# Variants of a minibinder against a colicin D immunity protein domain

The target is a bacterial colicin D immunity protein domain-containing protein.

Target sequence: MKARVGDLERVVDEYLAGGQGFWDFHNAFVDLWVDAELTDDEVDRWEKAYEVVYMAAPDPVLPEDRSVGIVGEAELKSRLSECRGRTA

Starting binder: MYERVRKKLQNPEVSSNLEILQELFRDLAKELAKEFGLTEDEADFVQDFFARNAAPIKIQFMSHLDDLPKKAERPMRAALKSYRRAKRREKKSQ

In silico complex, binder last:
């Protein structure tokens, strides 16, 4: 069964609500991103979120990892909230 | 190849050196491209993707060293999706 944008939205909402840990969320999101049938508009909307998910690590983020662009969970959740709520 | 990658990642001289990580992950991506039957252009893109993203890939691998085959498939498939989407968009914008 092919995943759709709604599956991404559900996983993000569960993570933002505190319903799953970082690695469980990260792995589920990336698997859905790889497998989902998304329209070009949906990809354009979610591509920046995917980039942040990919560059994220669980807290605490080591200083050397931050220096090469790794972000922590606070930045990740901020970016995901922007993608879901559109109320920056 | 996964046992070799696992052993090298446990060596701090490898895991703390970005240039060494990039070479290691280009080699891993090359082996994955053969395993999954990628085209030459796809294989080149995946190798570059692994090298460019060596830091996050290292973090993902270090969190689950016991399951590297599955963990290596994720960034490879993500890179392929990006590559194939970019190629489709280039044709549309001609």
């Amino acid at each position: 069964m092919k995943a759709r944008v709604g599956d991404l939205e559900r996983v993000v909402d569960e993570y933002l609500a505190g319903g799953q840990g970082f690695w469980d969320f990260h792995n589920a999101f990336v698997d859905l991103w790889v497998d989902a049938e998304l329209t070009d508009d949906e990809v354009d909307r979610w591509e920046k979120a995917y980039e942040v998910v990919y560059m994220a690590a669980p807290d605490p983020v080591l200083p050397e990892d931050r220096s090469v662009g790794i972000v922590g969970e606070a930045e990740l959740k901020s970016r995901l909230s922007e993608c879901r709520g559109r109320t920056a | 190849m996964y046992e070799r990658v696992r052993k090298k990642l446990q060596n701090p001289e490898v895991s703390s050196n970005l240039e060494i990580l990039q070479e290691l992950f280009r080699d891993l991506a090359k082996e994955l491209a053969k395993e999954f039957g990628l085209t030459e252009d796809e294989a080149d893109f995946v190798q570059d993707f692994f090298a460019r993203n060596a830091a996050p890939i290292k973090i993902q691998f270090m969190s689950h060293l016991d399951d590297l085959p599955k963990k290596a498939e994720r960034p490879m498939r993500a890179a392929l999706k990006s590559y194939r989407r970019a190629k489709r968009r280039e044709k549309k914008s001609q």

All structures and changes in binding described here are computed predictions, not measurements.

## Helix 5 and the target's aromatic surface

After R77K and R89M, the binder is predicted to bind much as before, so the starting design remains the parent, the best design so far. Lys77 keeps the arginine's contact with the target's Val34, while Met89 gives up a salt bridge to the target's Asp44. That ion pair may be worth little, though neither swap is tested alone.

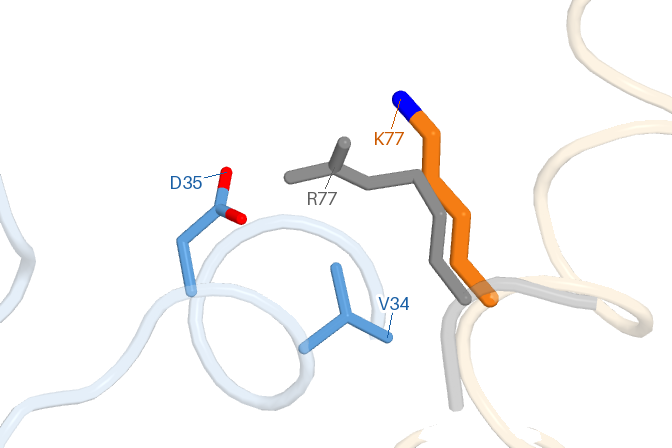
R77K beside the target's Val34 and Asp35, with the old side chain gray, the new one orange and target residues blue. These views use one predicted model apiece and draw its polar contacts as dashes; the text counts only contacts that most of the models share.

Carrying F49I and A78F, the binder forms a modelled interaction that roughly matches the parent's, and neither swap is kept. Ile49 lets go of the target's Tyr54, while Phe78 lies against the target's Trp33 and Tyr50, where alanine made little contact. A loss and a gain may be cancelling.

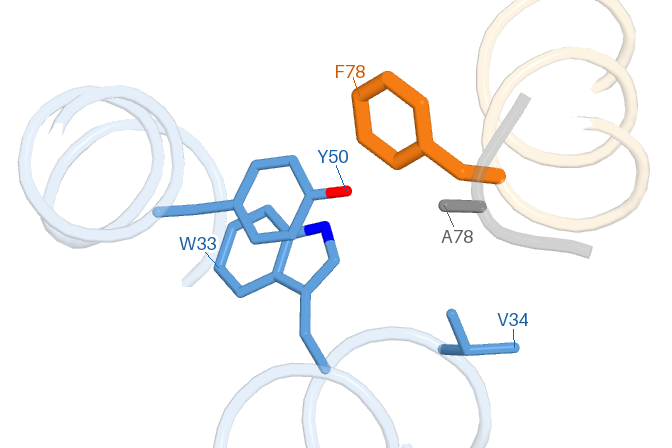
A78F with the target's Trp33, Val34 and Tyr50.

## Around the target's Trp23 and Asn27

With S63A, the binder is expected to bind far more strongly, and this variant becomes the parent. Serine and alanine both rest against the target's Trp23, but a methyl group probably suits the indole better than a hydroxyl that must shed water. Elsewhere, the binder's Gln60 reaches the target's Tyr54, His64 hydrogen-bonds to the target's Asn27, and Lys70 pairs with the target's Asp31.

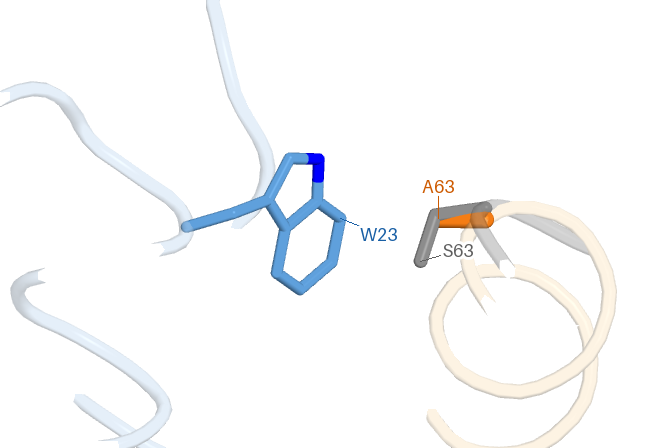
S63A next to the target's Trp23.

Relative to the parent, Q60M with A63L is predicted to strongly disfavor complex formation. In the parent, Gln60 sits among the target's Trp23, His26 and Tyr54 and hydrogen-bonds to that tyrosine's backbone. The variant cannot be placed reliably, so its contacts are unknown; losing the amide or crowding the tryptophan with leucine could each be responsible.

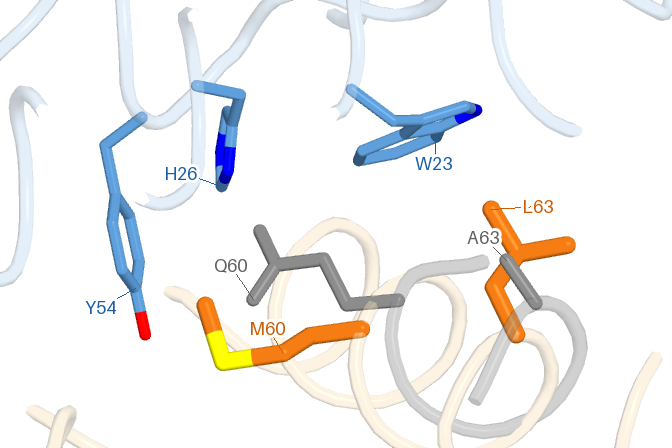
Q60M and A63L with the target's Trp23, His26 and Tyr54.

The variant with H64F and A78V binds worse in the prediction. Phe64, in a binder loop, still meets the target's Trp23 but cannot make histidine's hydrogen bond to Asn27. Val78 trades the target's Tyr50 for Val34 and Tyr54, and this step alone cannot divide the cost between the swaps.

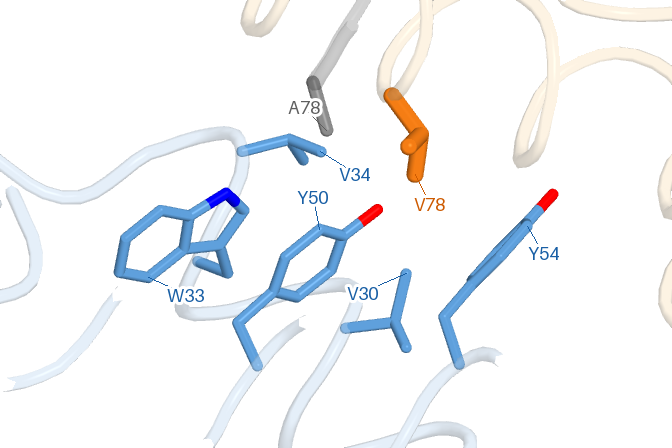
A78V among the target's Val30, Trp33, Val34, Tyr50 and Tyr54.

After H64M, the binder is expected to bind far more loosely. Methionine leaves the target's Trp23 and only grazes Asn27, and the binder's Lys70 loses its salt bridge. Histidine may fit here because it offers both a flat ring and a hydrogen-bonding nitrogen.

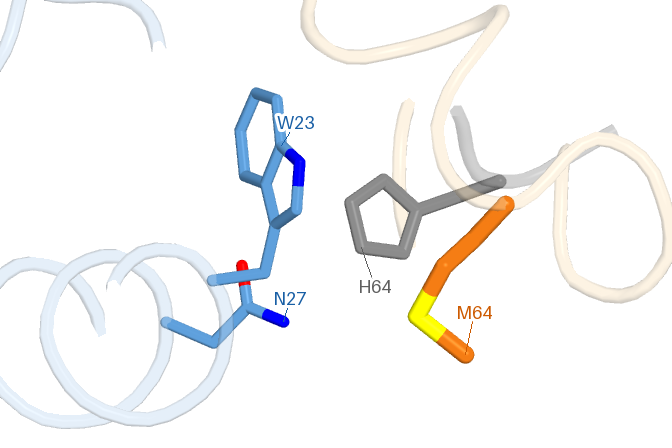
H64M near the target's Trp23 and Asn27.

## Facing the target's Asp31, Val34 and Tyr54

Carrying R74Y, the binder forms a weaker predicted interaction than the parent does. Arg74, on helix 5, makes salt bridges to the target's Asp31 and Asp35, whereas tyrosine simply lies against Val30 and Asp31. The binder's Lys81 also loses a hydrogen bond to the backbone of the target's Val34, so either the missing charge or the rigid ring could be the trouble.

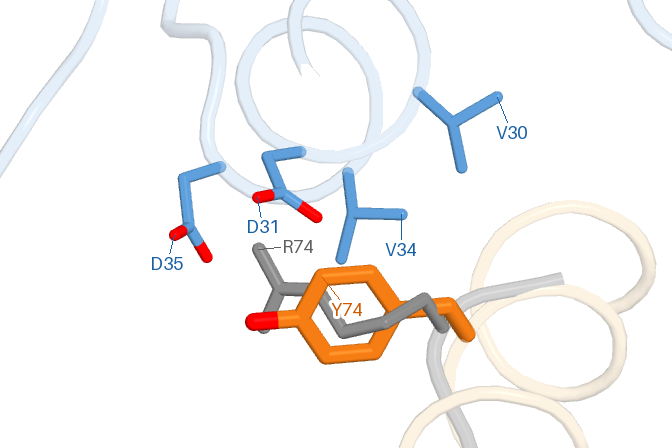
R74Y with the target's Val30, Asp31, Val34 and Asp35.

Given A78V alone, the binder is expected to bind less strongly. Alanine touches the target's Tyr50, and valine adds Val34 and Tyr54, yet the binder's Gln60 loses its backbone hydrogen bond and His64 loses its partners. The branched side chain may act as a wedge, unseating more useful contacts at a distance.

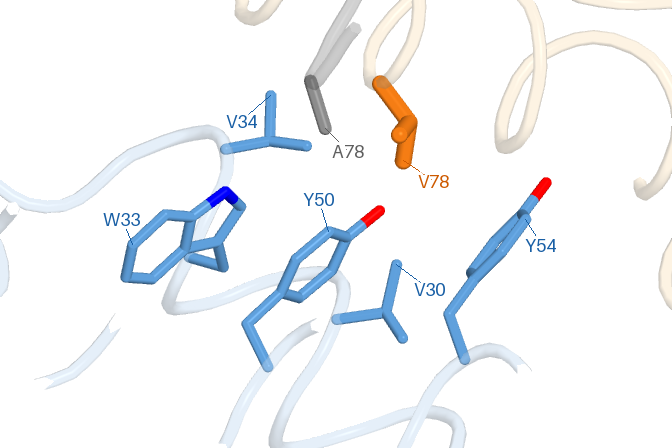
A78V alone, with the target's Val34, Tyr50, Tyr54 and their neighbors.

Relative to the parent, N53F seems to leave modelled complex formation unaffected, and it is not kept. Like asparagine, this helix 4 phenylalanine meets the target's Tyr54, and it also reaches the adjacent Met55. The added hydrophobic contact brings no evident benefit.

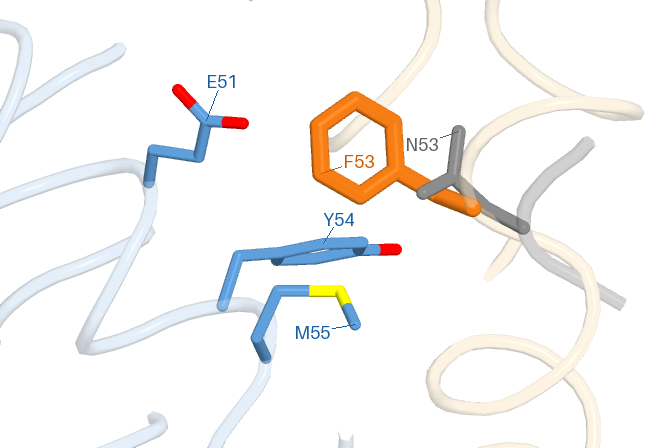
N53F beside the target's Glu51, Tyr54 and Met55.

## Helix 4 at the target's Trp23

The A63Q variant is predicted to bind far worse. Glutamine still touches the target's Trp23, but the binder's His64 comes away from that ring, and its Lys70 and Lys71 lose polar contacts. Together with the serine and leucine variants, this suggests a site for something both small and nonpolar.

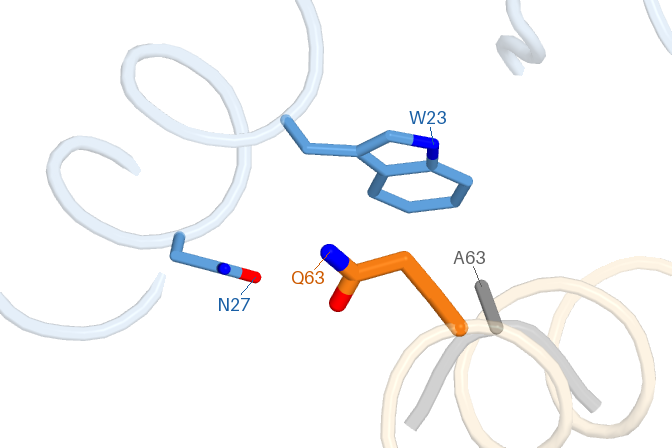
A63Q with the target's Trp23 and Asn27.

After I59T, the modelled binder holds on far more loosely. Ile59 spans the target's Trp23, Ala57, Asp65 and Ile70, of which threonine retains only the tryptophan. A shorter, polar side chain probably leaves this largely hydrophobic patch underfilled.

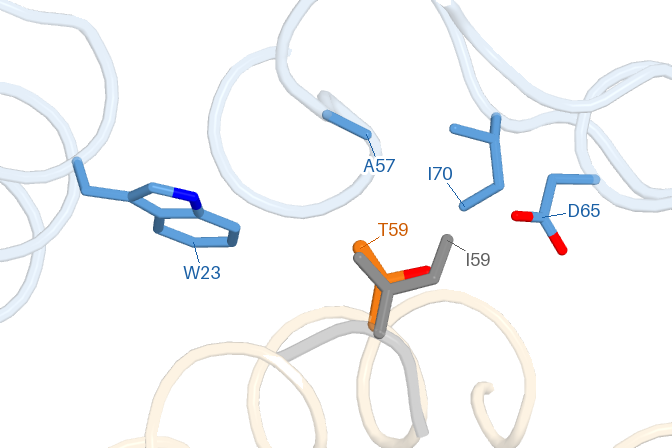
I59T among the target's Trp23, Ala57, Asp65 and Ile70.

## Along helix 5

Carrying R74S, the binder forms a predicted interaction about equal to the parent's, so arginine stays. Serine gives up the salt bridges and only skims the target's Val30, Asp31 and Val34. The charge therefore looks dispensable, which points to the ring as the likelier problem in R74Y.

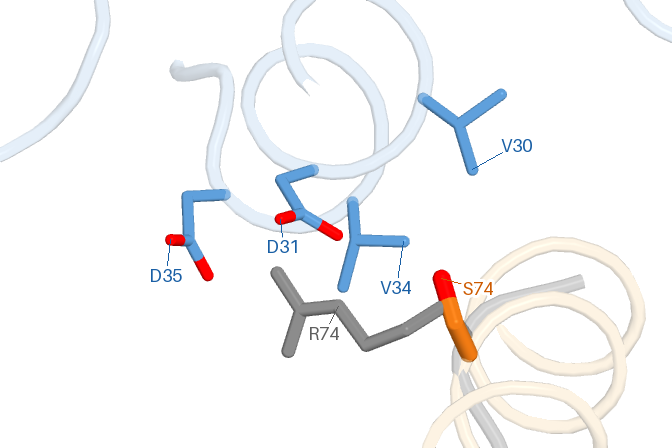
R74S with the target's Val30, Asp31, Val34 and Asp35.

With P75A and R85I, the binder is expected to bind far more strongly, and both swaps pass into the new parent. Ile85 keeps the arginine's contact with the target's Val43 and adds Trp33, while Ala75 largely withdraws from the target's Tyr54. Better hydrophobic burial at 85 and a more relaxed helix without proline are both plausible, but no variant separates them. On helix 4, Ile57 now meets the target's Tyr54, and Gln60 gains a hydrogen bond to the target's His26.

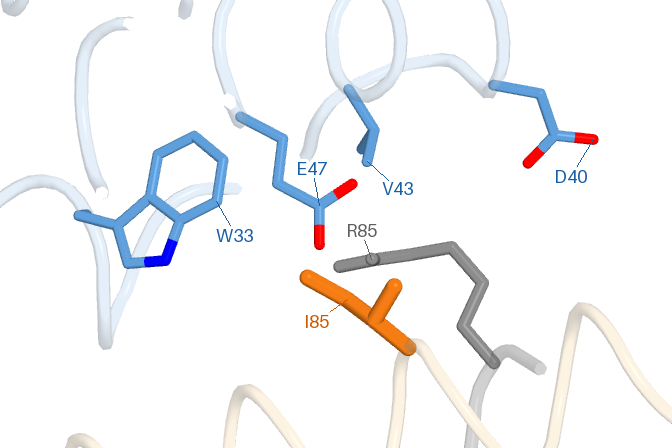
R85I with the target's Trp33, Asp40, Val43 and Glu47.

## Across both contact helices and the loop between

Relative to this parent, N53I is predicted to disfavor complex formation. Either side chain touches the target's Tyr54, but the binder's Ile57 now loses its hold on that ring. Since phenylalanine was tolerated in the earlier parent, branching near the helix backbone is a likelier cause than hydrophobicity.

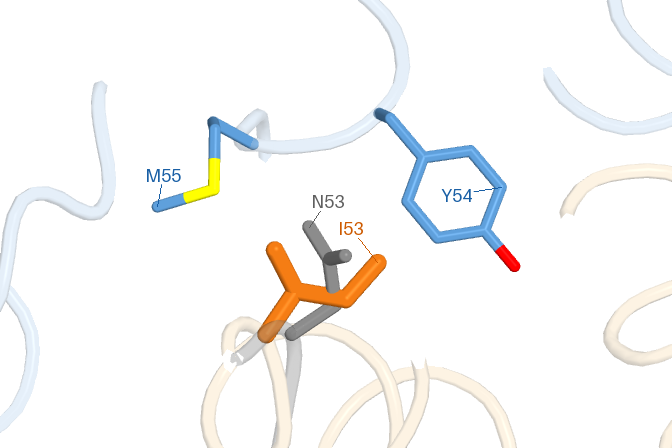
N53I beside the target's Tyr54 and Met55.

The variant with H64I and K81H binds far worse in the model. Ile64 loses the target's Trp23 and finds no lasting partner. Lys81 hydrogen-bonds to the target's backbone at Trp33 and Ala36, whereas the shorter histidine bonds at Trp33 and Val34. The H64M result makes position 64 a suspect, but either swap could contribute.

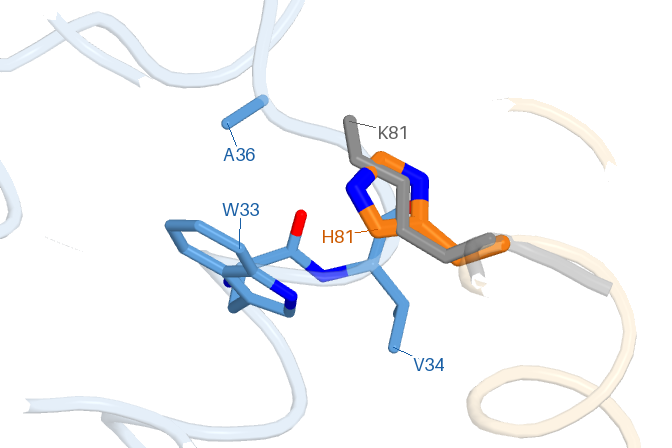
K81H with the target's Trp33, Val34 and Ala36.

After I59M, the binder is predicted to bind about as before, and isoleucine stays. Methionine keeps the target's Asp65 and Ile70 while losing Trp23 and Ala57. Set against threonine, this suggests that nonpolar bulk reaching toward the target's Ile70 matters more than exact shape.

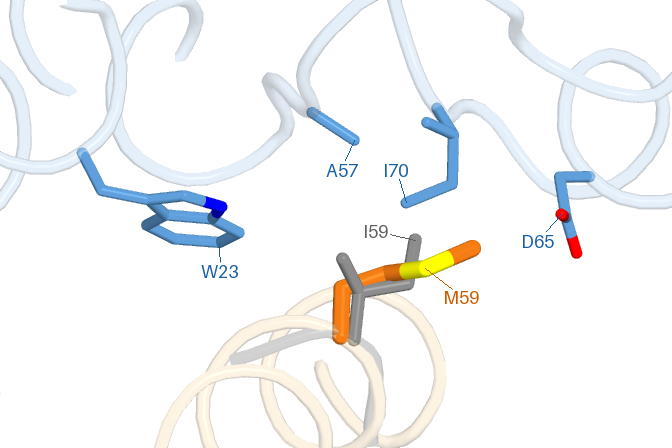
I59M among the target's Trp23, Ala57, Asp65 and Ile70.

Carrying K71E, the binder forms a stronger computed interaction and becomes the parent. Lysine and glutamate both merely brush the target's Asn27, so the local contacts do not explain the gain. Farther along helix 5, Arg84 picks up a hydrogen bond to the backbone of the target's Val34, perhaps through a small shift in seating.

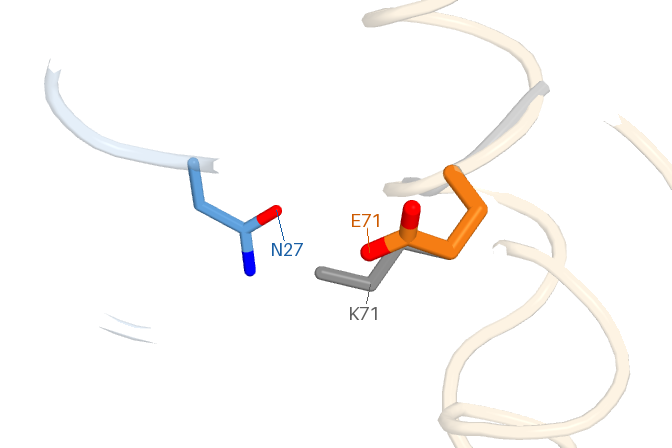
K71E near the target's Asn27.

Given Q60Y, the binder is expected to bind far less strongly. Tyrosine stays against the target's Trp23 and His26 and hydrogen-bonds to His26 and Asn27, but it loses Tyr54, including the backbone hydrogen bond. Glutamine's slim amide appears to link the target's His26 and Tyr54 in a way the ring cannot.

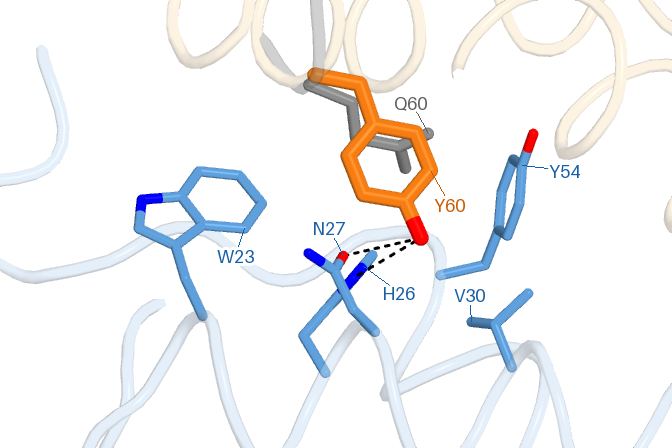
Q60Y with the target's Trp23, His26, Asn27, Val30 and Tyr54.

## The whole interface

The best design carries S63A, K71E, P75A and R85I. Its interface is modelled with confidence, and it is predicted to bind far better than the start.

Final binder: MYERVRKKLQNPEVSSNLEILQELFRDLAKELAKEFGLTEDEADFVQDFFARNAAPIKIQFMAHLDDLPKEAERAMRAALKSYRIAKRREKKSQ

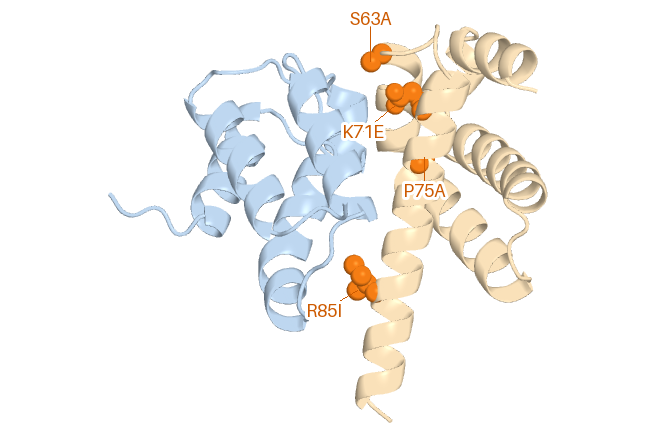
The final complex, with the target pale blue, the binder pale orange and side chains that differ from the start as orange spheres.

The predictions favor a close fit around the target's Trp23, His26 and Tyr54. On the binder, that means a sizeable hydrophobic residue at 59, glutamine at 60, alanine at 63 and histidine at 64. Along helix 5 they favor glutamate at 71 and, as a pair, alanine at 75 with isoleucine at 85, the latter against the target's Trp33 and Val43. Lys81 is retained for its reach to the target's backbone, though it is never tested alone.

The salt bridges from binder positions 74 and 89 appear dispensable despite the target's acidic surface. The changes to avoid are polarity or bulk at 63, a short polar residue at 59, aliphatic replacements at 64, tyrosine at 60 or 74, and β-branched residues at 53 or 78. In these models, added local contact is a poor trade when it unseats the binder's Gln60 and His64.